# A nanobody against the helical face of VapC

The binder covers a mostly helical surface of ribonuclease VapC from an unclassified Sulfurimonas, where leucines and isoleucines lie among polar and charged side chains. All structures and effects described here come from computation, with no experimental measurement.

Target sequence: MALLIDTCIIIDYLRGNSKIDLSKEEILINPVVELEILQGVRNKREQKDALRLMESFGHLEYSTQCFNLAKILILRYSLSHSLKLPDALIAASCLIYDLPLWTYNTKDFAYIEGMRIYQEGNDDGK

Starting nanobody: EVQLVESGGGLVQAGGSLRLSCVASGITLSKKLNAWYRQPPGNERDWVATIYIEWTGYADSVKGRFTVSRDNAKNTLYLQMNSLEPEDTATYYCWDNKKNIWGQGTLVTVSS

Predicted structure:
């Protein structure tokens, strides 16, 4: 199953804080997730590891339509649910490409109409 | 079977108007993410307009001239195109995100 993966999960994985098996799914990221990962690394070793790991992912382009939808999401949800810019940009990709999102921050996305949240417990291998 | 069928294209003079329709079958368009794209001759397909629930958005090249809308009772997406320019000449496609489905397209030719 193809899914878009959020920054928090990849950072947690790189640091050895989780036993998630990333090989079971087709993992996709967009440019926002990619840049957040690279901004979040603590040293050159983590940077090298992150770059190598992301080579195994599918990389979604960020189209003009995605930017426009992110603006629509901000107009619709920012005042009511405090939707933040990075989350809007990530959600727009999920909606345009019809992908479930894998994230620890499910409450930050669940209110967005049309979003699908990947249930990580179903894919722990057991 | 899921289908999107565009219609309403044709030859029109610059400054004119056309209304494109996209009738869906096998899927429901209401409360969904839909869009219009266009492919100018010899070029790649470009995004034109999006409708998300009741919210709409437009490419800069068509803003103020084109309006996307949806009729839930008829399961139909529309594109109202006003003040047409020769640069609007293209095959216009309807798109639904859920199935990543495209129609066959309807040709719009704008003559000077």
């Amino acid at each position: 199953m193809a899914l878009l993966i959020d920054t928090c999960i990849i950072i947690d994985y790189l640091r050895g804080n989780s036993k998630i098996d990333l090989s079971k799914e087709e993992i996709l990221i967009n440019p926002v997730v990619e840049l957040e990962i690279l901004q979040g690394v603590r040293n050159k070793r983590e940077q090298k590891d992150a770059l190598r790991l992301m080579e195994s992912f599918g990389h979604l382009e960020y189209s003009t339509q995605c930017f426009n939808l992110a603006k629509i999401l901000i107009l619709r949800y920012s005042l009511s649910h405090s939707l933040k810019l990075p989350d809007a940009l990530i959600a727009a990709s999920c909606l345009i490409y019809d992908l479930p999102l894998w994230t620890y921050n499910t409450k930050d996305f669940a209110y967005i109409e049309g979003m699908r949240i990947y249930q990580e417990g179903n894919d722990d291998g057991k | 079977e899921v289908q999107l069928v565009e219609s309403g294209g044709g030859l029109v003079q610059a400054g004119g108007s056309l209304r494109l329709s996209c009738v869906a079958s096998g899927i429901t368009l209401s409360k969904k993410l839909n869009a219009w794209y266009r492919q100018p001759p010899g070029n790649e397909r470009d995004w034109v307009a999006t409708i998300y629930i009741e919210w709409t958005g437009y490419a800069d090249s068509v803003k103020g001239r084109f309006t996307v809308s949806r009729d839930n009772a008829k399961n139909t997406l529309y594109l109202q195109m006003n003040s047409l320019e020769p640069e609007d000449t293209a095959t216009y496609y309807c798109w639904d995100n859920k199935k990543n489905i495209w129609g066959q397209g309807t040709l719009v030719t704008v003559s000077s």

Numbering is sequential along each chain, with no antibody scheme applied. Every substitution is in the binder, and each step is compared with the current lead, initially the starting nanobody.

## CDR2 and the target helix

Step 1 combines p.Glu54Phe and p.Tyr58Asn. Glu54 forms a salt bridge with target Arg76, while Tyr58 grazes target Asn68. The predicted effect is strongly negative. No reliable pose emerges; losing the charge pair may contribute, but neither change is isolated.

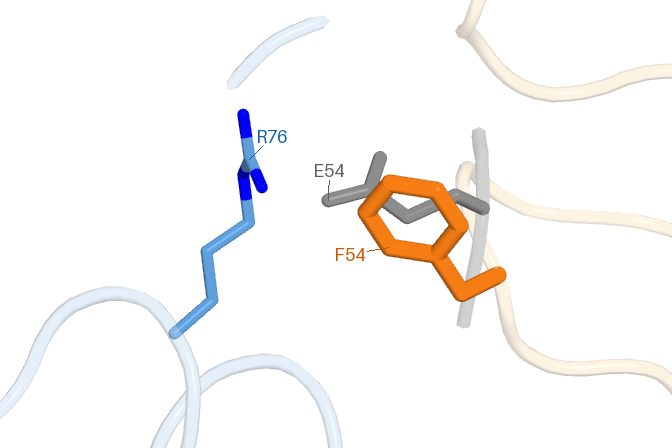
p.Glu54Phe beside target Arg76, with the old side chain gray, the new one orange and target residues blue. Only one of the repeated predictions is pictured each time, with dashes for its possible hydrogen bonds; the text goes by what most predictions agree on, which may be fewer bonds.

Step 2, p.Trp55Gln, replaces a ring lying against target Ile72, Leu75 and Arg76. The variant ranks better and becomes the current lead. Gln55 keeps the Ile72 and Arg76 contacts, and binder Lys99 gains a backbone hydrogen bond to target Asp98. A smaller, polar residue probably suits the arginine's surroundings.

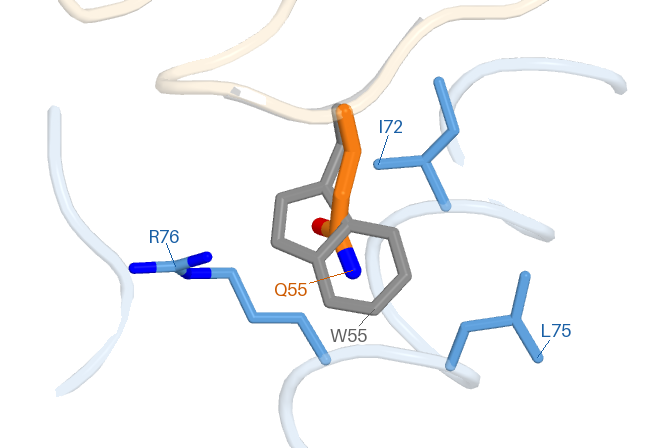
p.Trp55Gln with target Ile72, Leu75 and Arg76.

Step 3 pairs p.Ile53Pro with p.Gly57Gln. Ile53 rests on target Arg76 and Glu113, and Gly57 brushes target Asn68 and Ile72. Predicted affinity decreases sharply. The binder cannot be placed confidently, perhaps because proline distorts the loop or glutamine crowds the helix.

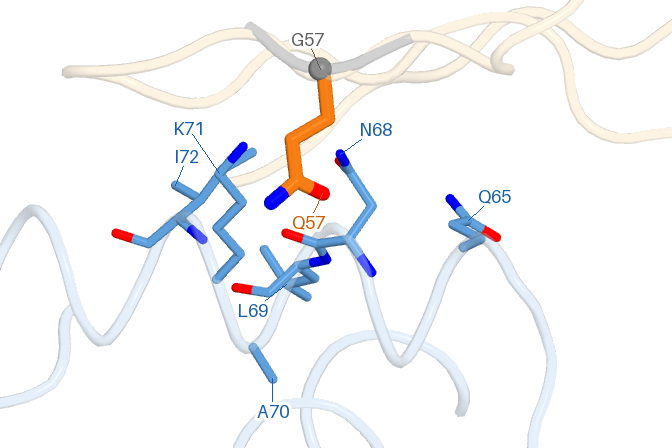
p.Gly57Gln, overlaid on the earlier pose, near target Asn68 and Ile72.

In step 4, p.Thr50Val removes a hydroxyl that hydrogen-bonds to target Gln65. This is predicted to be highly deleterious. Val50 only skims target Ile72, and the contacts of binder Tyr52 with target Leu95 and binder Lys99 with target Asp98 disappear. Since valine closely matches threonine in shape, the missing hydroxyl is the likely cause.

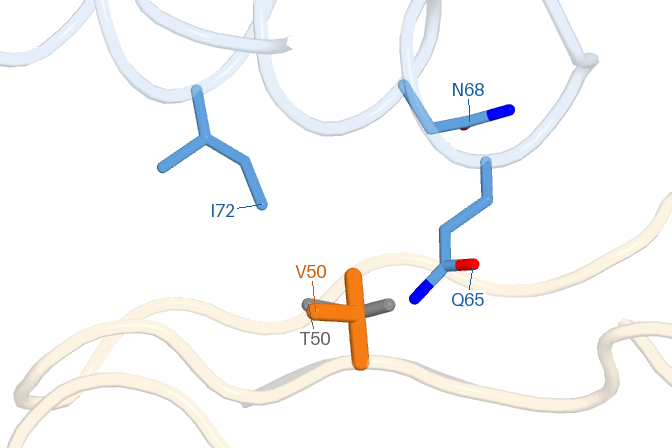
p.Thr50Val with target Gln65, Asn68 and Ile72.

Step 5 brings p.Thr50Ser and p.Tyr58Leu, changing the partner of target Gln65 and the light contact with target Asn68. It ranks worse. Both interactions survive, although binder Lys99 loses its backbone bond. Threonine's methyl may help position the hydroxyl, but Leu58 could also be responsible.

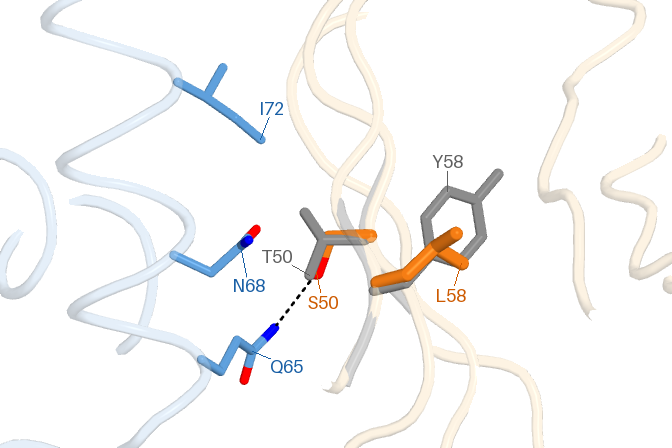
p.Thr50Ser and p.Tyr58Leu with target Gln65, Asn68 and Ile72.

Step 6 introduces p.Leu33Pro and p.Tyr52Trp. In CDR1, Leu33 contacts target Leu69, Leu95 and Ile96. Tyr52 nestles among target Leu69, Ile72, Leu73, Arg76, Leu95 and Glu113, hydrogen-bonding to Tyr77 and the Glu113 backbone. The pair ranks far worse. There is no dependable pose, and either a kinked CDR1 or an oversized ring could explain that.

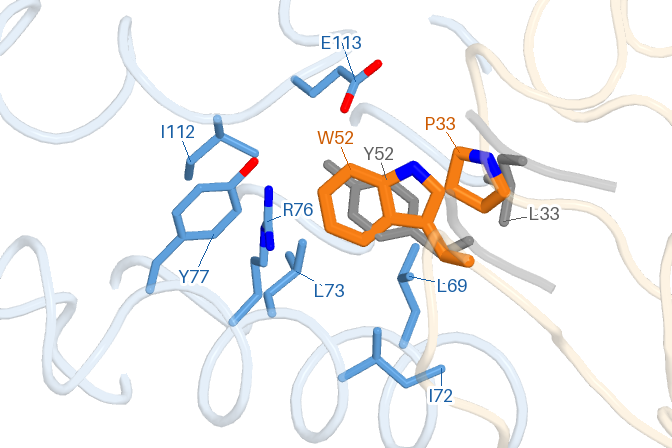
p.Tyr52Trp and p.Leu33Pro with target residues including Leu69, Leu73, Tyr77 and Glu113.

Step 7 tests p.Gly57Leu alone, where glycine lightly meets target Asn68 and Ile72. Predicted affinity decreases greatly. No convincing complex forms, suggesting too little room for leucine against the helix.

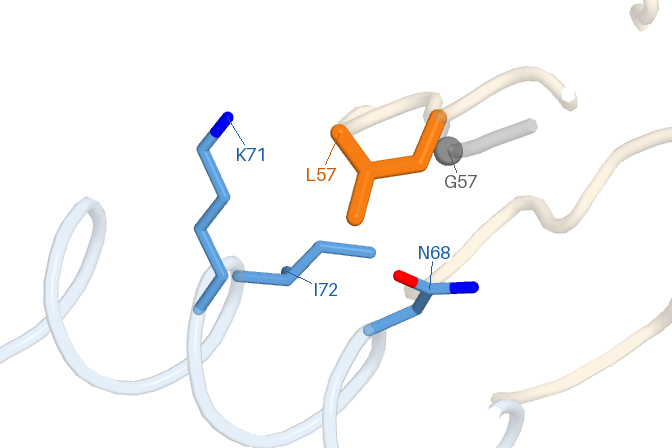
p.Gly57Leu with target Asn68, Lys71 and Ile72.

Step 8 joins p.Tyr52Thr and p.Gly57Pro, altering the ring that bonds to target Tyr77 and the glycine beside target Asn68. The predicted effect is severely negative. The pose is uncertain. Threonine probably cannot fill the tyrosine's pocket, and proline may also strain the loop.

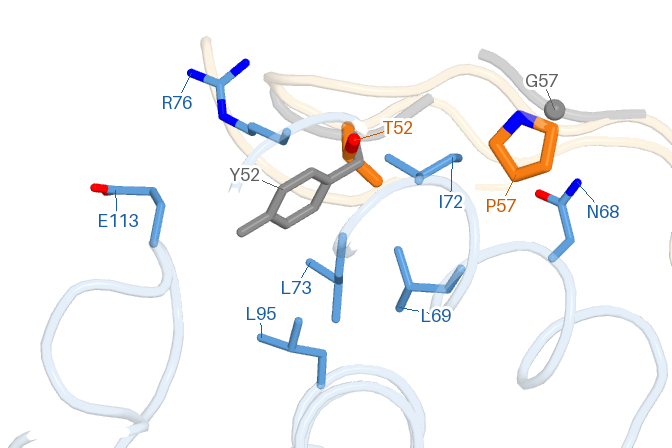
p.Tyr52Thr and p.Gly57Pro, overlaid on the earlier pose, near target Asn68, Leu69, Ile72 and Leu73.

## CDR3, the Tyr52 pocket and the target loops

Step 9 makes p.Ile53Leu and p.Lys98Asp. Ile53 leans on target Arg76 and Glu113; Lys98 pairs with target Asp98 but also lies near target Arg116. The variant ranks much worse. Leu53 retains its neighbors, the new aspartate finds no stable partner, and binder Leu33 and Tyr52 lose some hydrophobic contact. Repulsion from target Asp98 is plausible, as is a poorer leucine fit.

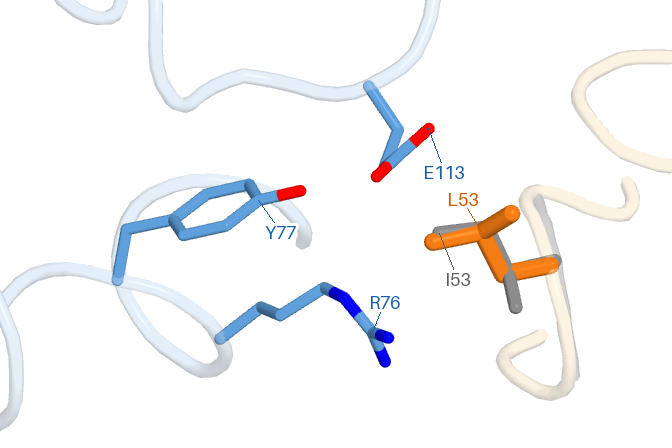
p.Ile53Leu with target Arg76, Tyr77 and Glu113.

Step 10 applies p.Lys98Arg and p.Lys99Gly. Both lysines engage target Asp98, the first by a salt bridge and the second through its backbone. The pair is predicted to be beneficial and is carried forward. Arg98 hardly reaches the aspartate, Gly99 keeps the backbone bond, and binder Glu54 regains a salt bridge to target Arg76. Binder Lys32 loses packing against target Glu113 and Gly114. These shifts do not clearly explain the gain.

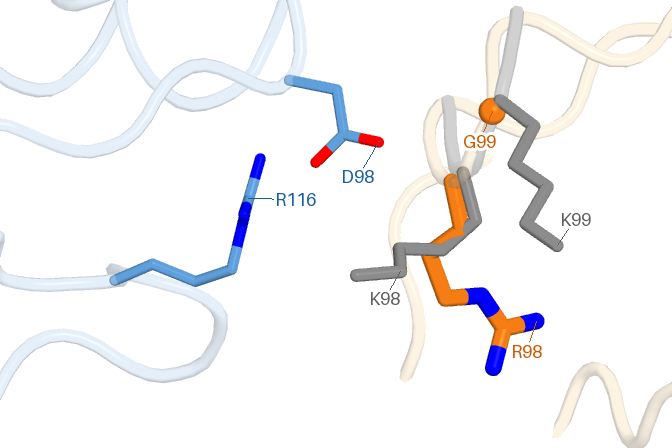
p.Lys98Arg and p.Lys99Gly with target Asp98 and Arg116.

Step 11, p.Tyr52Met, replaces the ring that sits against target Leu69, Ile72 and Leu73 and bonds to Tyr77 and Glu113. Predicted affinity decreases steeply. No trustworthy pose remains. Methionine is hydrophobic but lacks the flat ring and hydroxyl, so hydrophobicity alone seems insufficient.

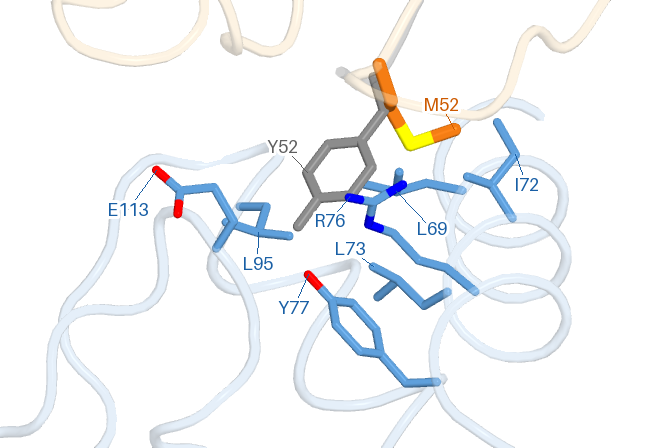
p.Tyr52Met, overlaid on the earlier pose, among target residues including Leu69, Leu73, Tyr77 and Glu113.

Step 12 combines p.Tyr52Lys, in that same pocket, with p.Gly99Leu, whose backbone bonds to target Asp98. It is predicted to be strongly deleterious. The binder has no clear placement. Burying a charge among leucines is probably costly, while the effect of Leu99 cannot be separated.

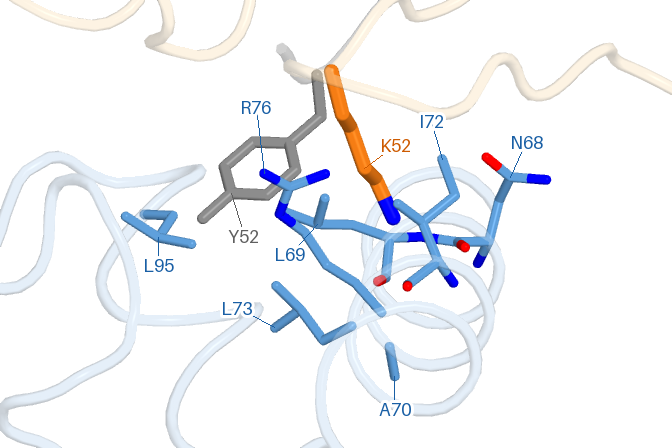
p.Tyr52Lys, overlaid on the earlier pose, near target Leu69, Ile72, Leu73 and Leu95.

## CDR1 and the contacts around target Gln65

Step 13 introduces p.Lys32Ile and p.Tyr58Val. Lys32 now forms a salt bridge with target Glu113, and Tyr58 just reaches target Asn68. The predicted effect is about neutral, so the current lead stays. Ile32 rests against Glu113, Val58 remains marginal, and binder Tyr52 adds packing on target Tyr77. New packing may offset the lost charge pair.

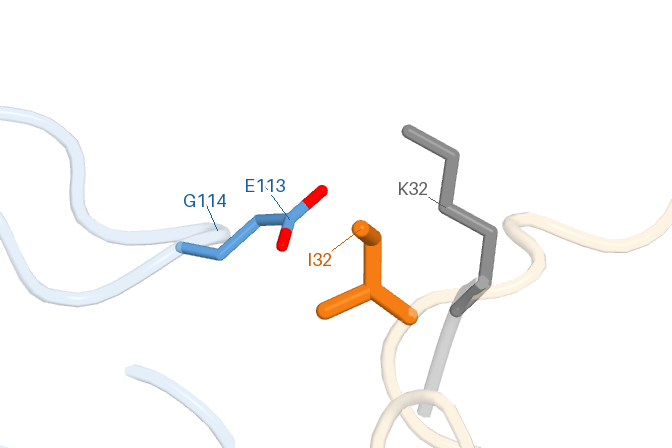
p.Lys32Ile with target Glu113 and Gly114.

Step 14 pairs p.Ala35His with p.Ile53Leu. Ala35 grazes target Gln65, and Ile53 contacts target Arg76 and Glu113. The variant ranks far worse. Leu53 keeps those contacts and His35 bonds to Gln65, but binder Thr50 loses its own bond there. Binder Trp95 also leaves target Ile96, and the Gly99 backbone bond breaks. Histidine may wedge the interface apart, though Leu53 is again a possible cause.

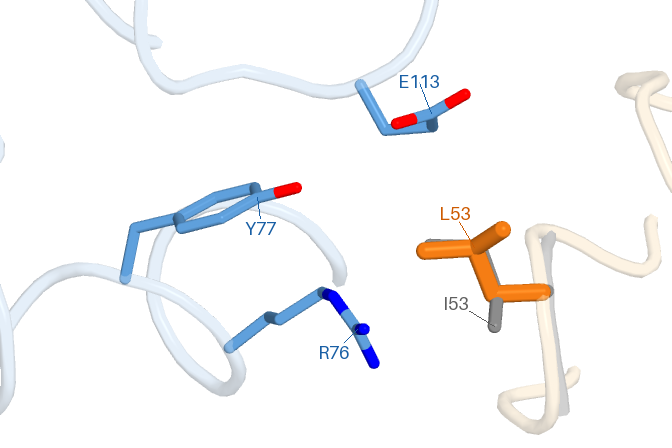
p.Ile53Leu beside target Arg76, Tyr77 and Glu113.

Step 15 makes p.Thr50Ser and p.Asn97Ser, at residues that hydrogen-bond to target Gln65 and the target Leu95 backbone, respectively. Predicted affinity decreases. Ser50 keeps its bond, whereas Ser97 only brushes target Leu95, Ile96 and Asp98. Serine is probably too short at 97, and the change at 50 may add to the cost.

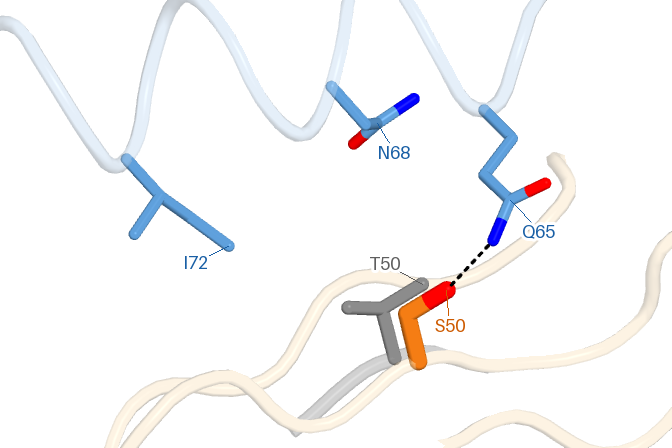
p.Thr50Ser with target Gln65, Asn68 and Ile72.

## Target Asn68, Arg76 and Asp98

Step 16 combines p.Gln55Asp and p.Gly57Ala. Gln55 lies against target Ile72 and Arg76, while Gly57 skims target Asn68 and Ile72. The predicted effect is positive, and both enter the current lead. Asp55 keeps the Ile72 contact and takes over the Arg76 salt bridge from binder Glu54, while binder Tyr52 loses its Arg76 contact. Ala57 settles against Asn68. Charge pairing and a gap-filling methyl could each contribute.

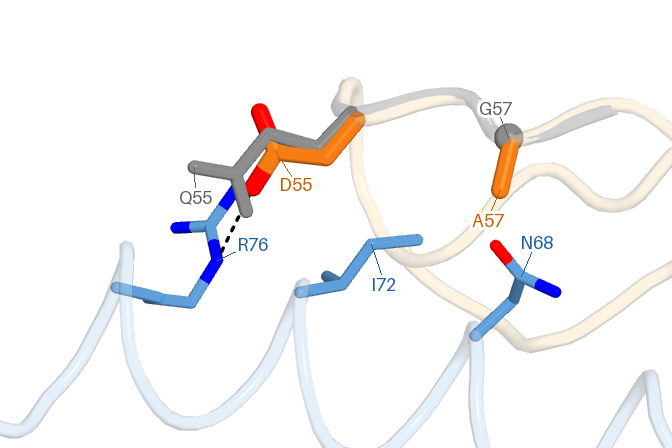
p.Gln55Asp and p.Gly57Ala with target Asn68, Ile72 and Arg76.

Step 17, p.Gly99Asp, adds a side chain where the backbone bonds to target Asp98. It is predicted to be roughly neutral and is not retained. The bond persists and binder Leu33 regains contact with target Ile96, but two negative charges now sit close together. A backbone-mediated contact probably accounts for the tolerance.

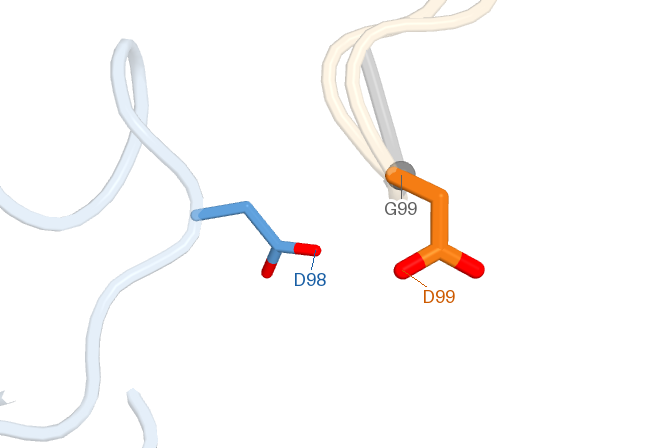
p.Gly99Asp with target Asp98.

Step 18 brings p.Ala57Pro and p.Tyr58Thr, both beside target Asn68, which alanine contacts firmly and tyrosine faintly. The pair ranks worse. Pro57 also reaches target Ile72, and Thr58 stays peripheral. Binder Tyr52 loses Ile72, although contacts with target Arg76 and Ile96 return. Proline may shift the loop, but it is not tested alone.

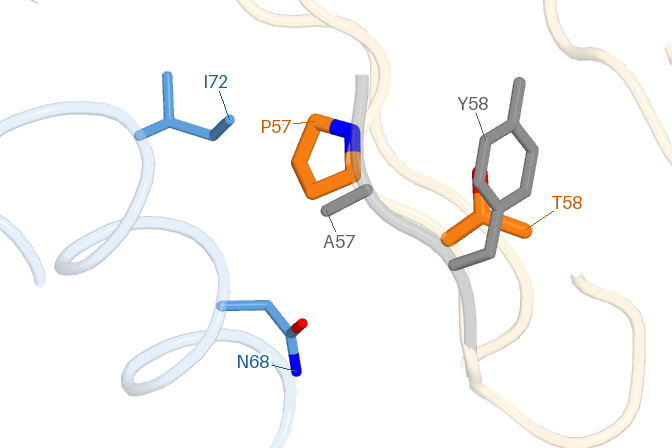
p.Ala57Pro and p.Tyr58Thr with target Asn68 and Ile72.

Step 19 joins p.Ala57Leu and p.Gly99Asp, changing the methyl against target Asn68 and the glycine bonded to target Asp98. Predicted affinity decreases markedly. Leu57 touches target Asn68 and Ile72, and Asp99 keeps the backbone bond beside a like charge. Because p.Gly99Asp alone is about neutral, leucine is the likely cause, presumably through crowding despite its added contact.

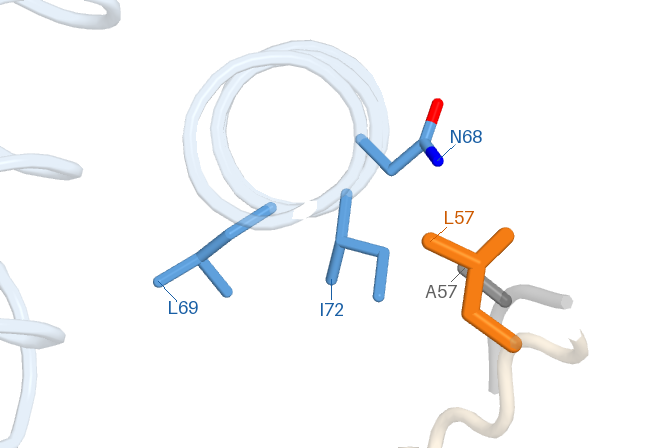
p.Ala57Leu with target Asn68, Leu69 and Ile72.

## What this surface wants

The best design comes from step 16 and carries p.Trp55Asp, p.Gly57Ala, p.Lys98Arg and p.Lys99Gly. It ranks far better than the start, with a confidently predicted interface.

Final nanobody: EVQLVESGGGLVQAGGSLRLSCVASGITLSKKLNAWYRQPPGNERDWVATIYIEDTAYADSVKGRFTVSRDNAKNTLYLQMNSLEPEDTATYYCWDNRGNIWGQGTLVTVSS

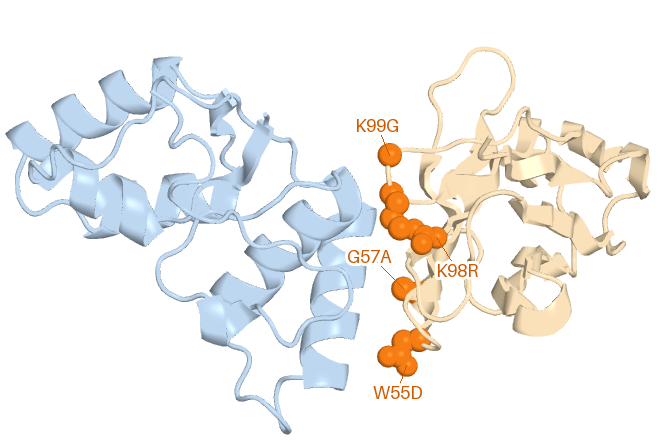
The final complex, with the target pale blue, the binder pale orange and side chains differing from the start as orange spheres.

The predictions favor tyrosine at binder position 52, filling a hydrophobic pocket while bonding to target Tyr77 and the Glu113 backbone. They also favor Thr50 for its hydroxyl at target Gln65, a compact polar or acidic residue at 55 beside target Arg76, and alanine or glycine at 57.

Binder Leu33 and Trp95 cover target Leu69, Leu95 and Ile96, while Ile53 rests on target Arg76 and Glu113, and Asn97 reaches the target Leu95 backbone. The framework residues Tyr37 and Trp47 meet the target around Gln65, although they are never varied. Binder positions 32, 58 and 99 appear more forgiving.

The predictions argue against replacing binder Tyr52, removing the hydroxyl at 50 or putting bulk at 57. On evidence from paired substitutions only, they also discourage prolines in the contact loops, leucine at 53, histidine at 35 and aspartate at 98.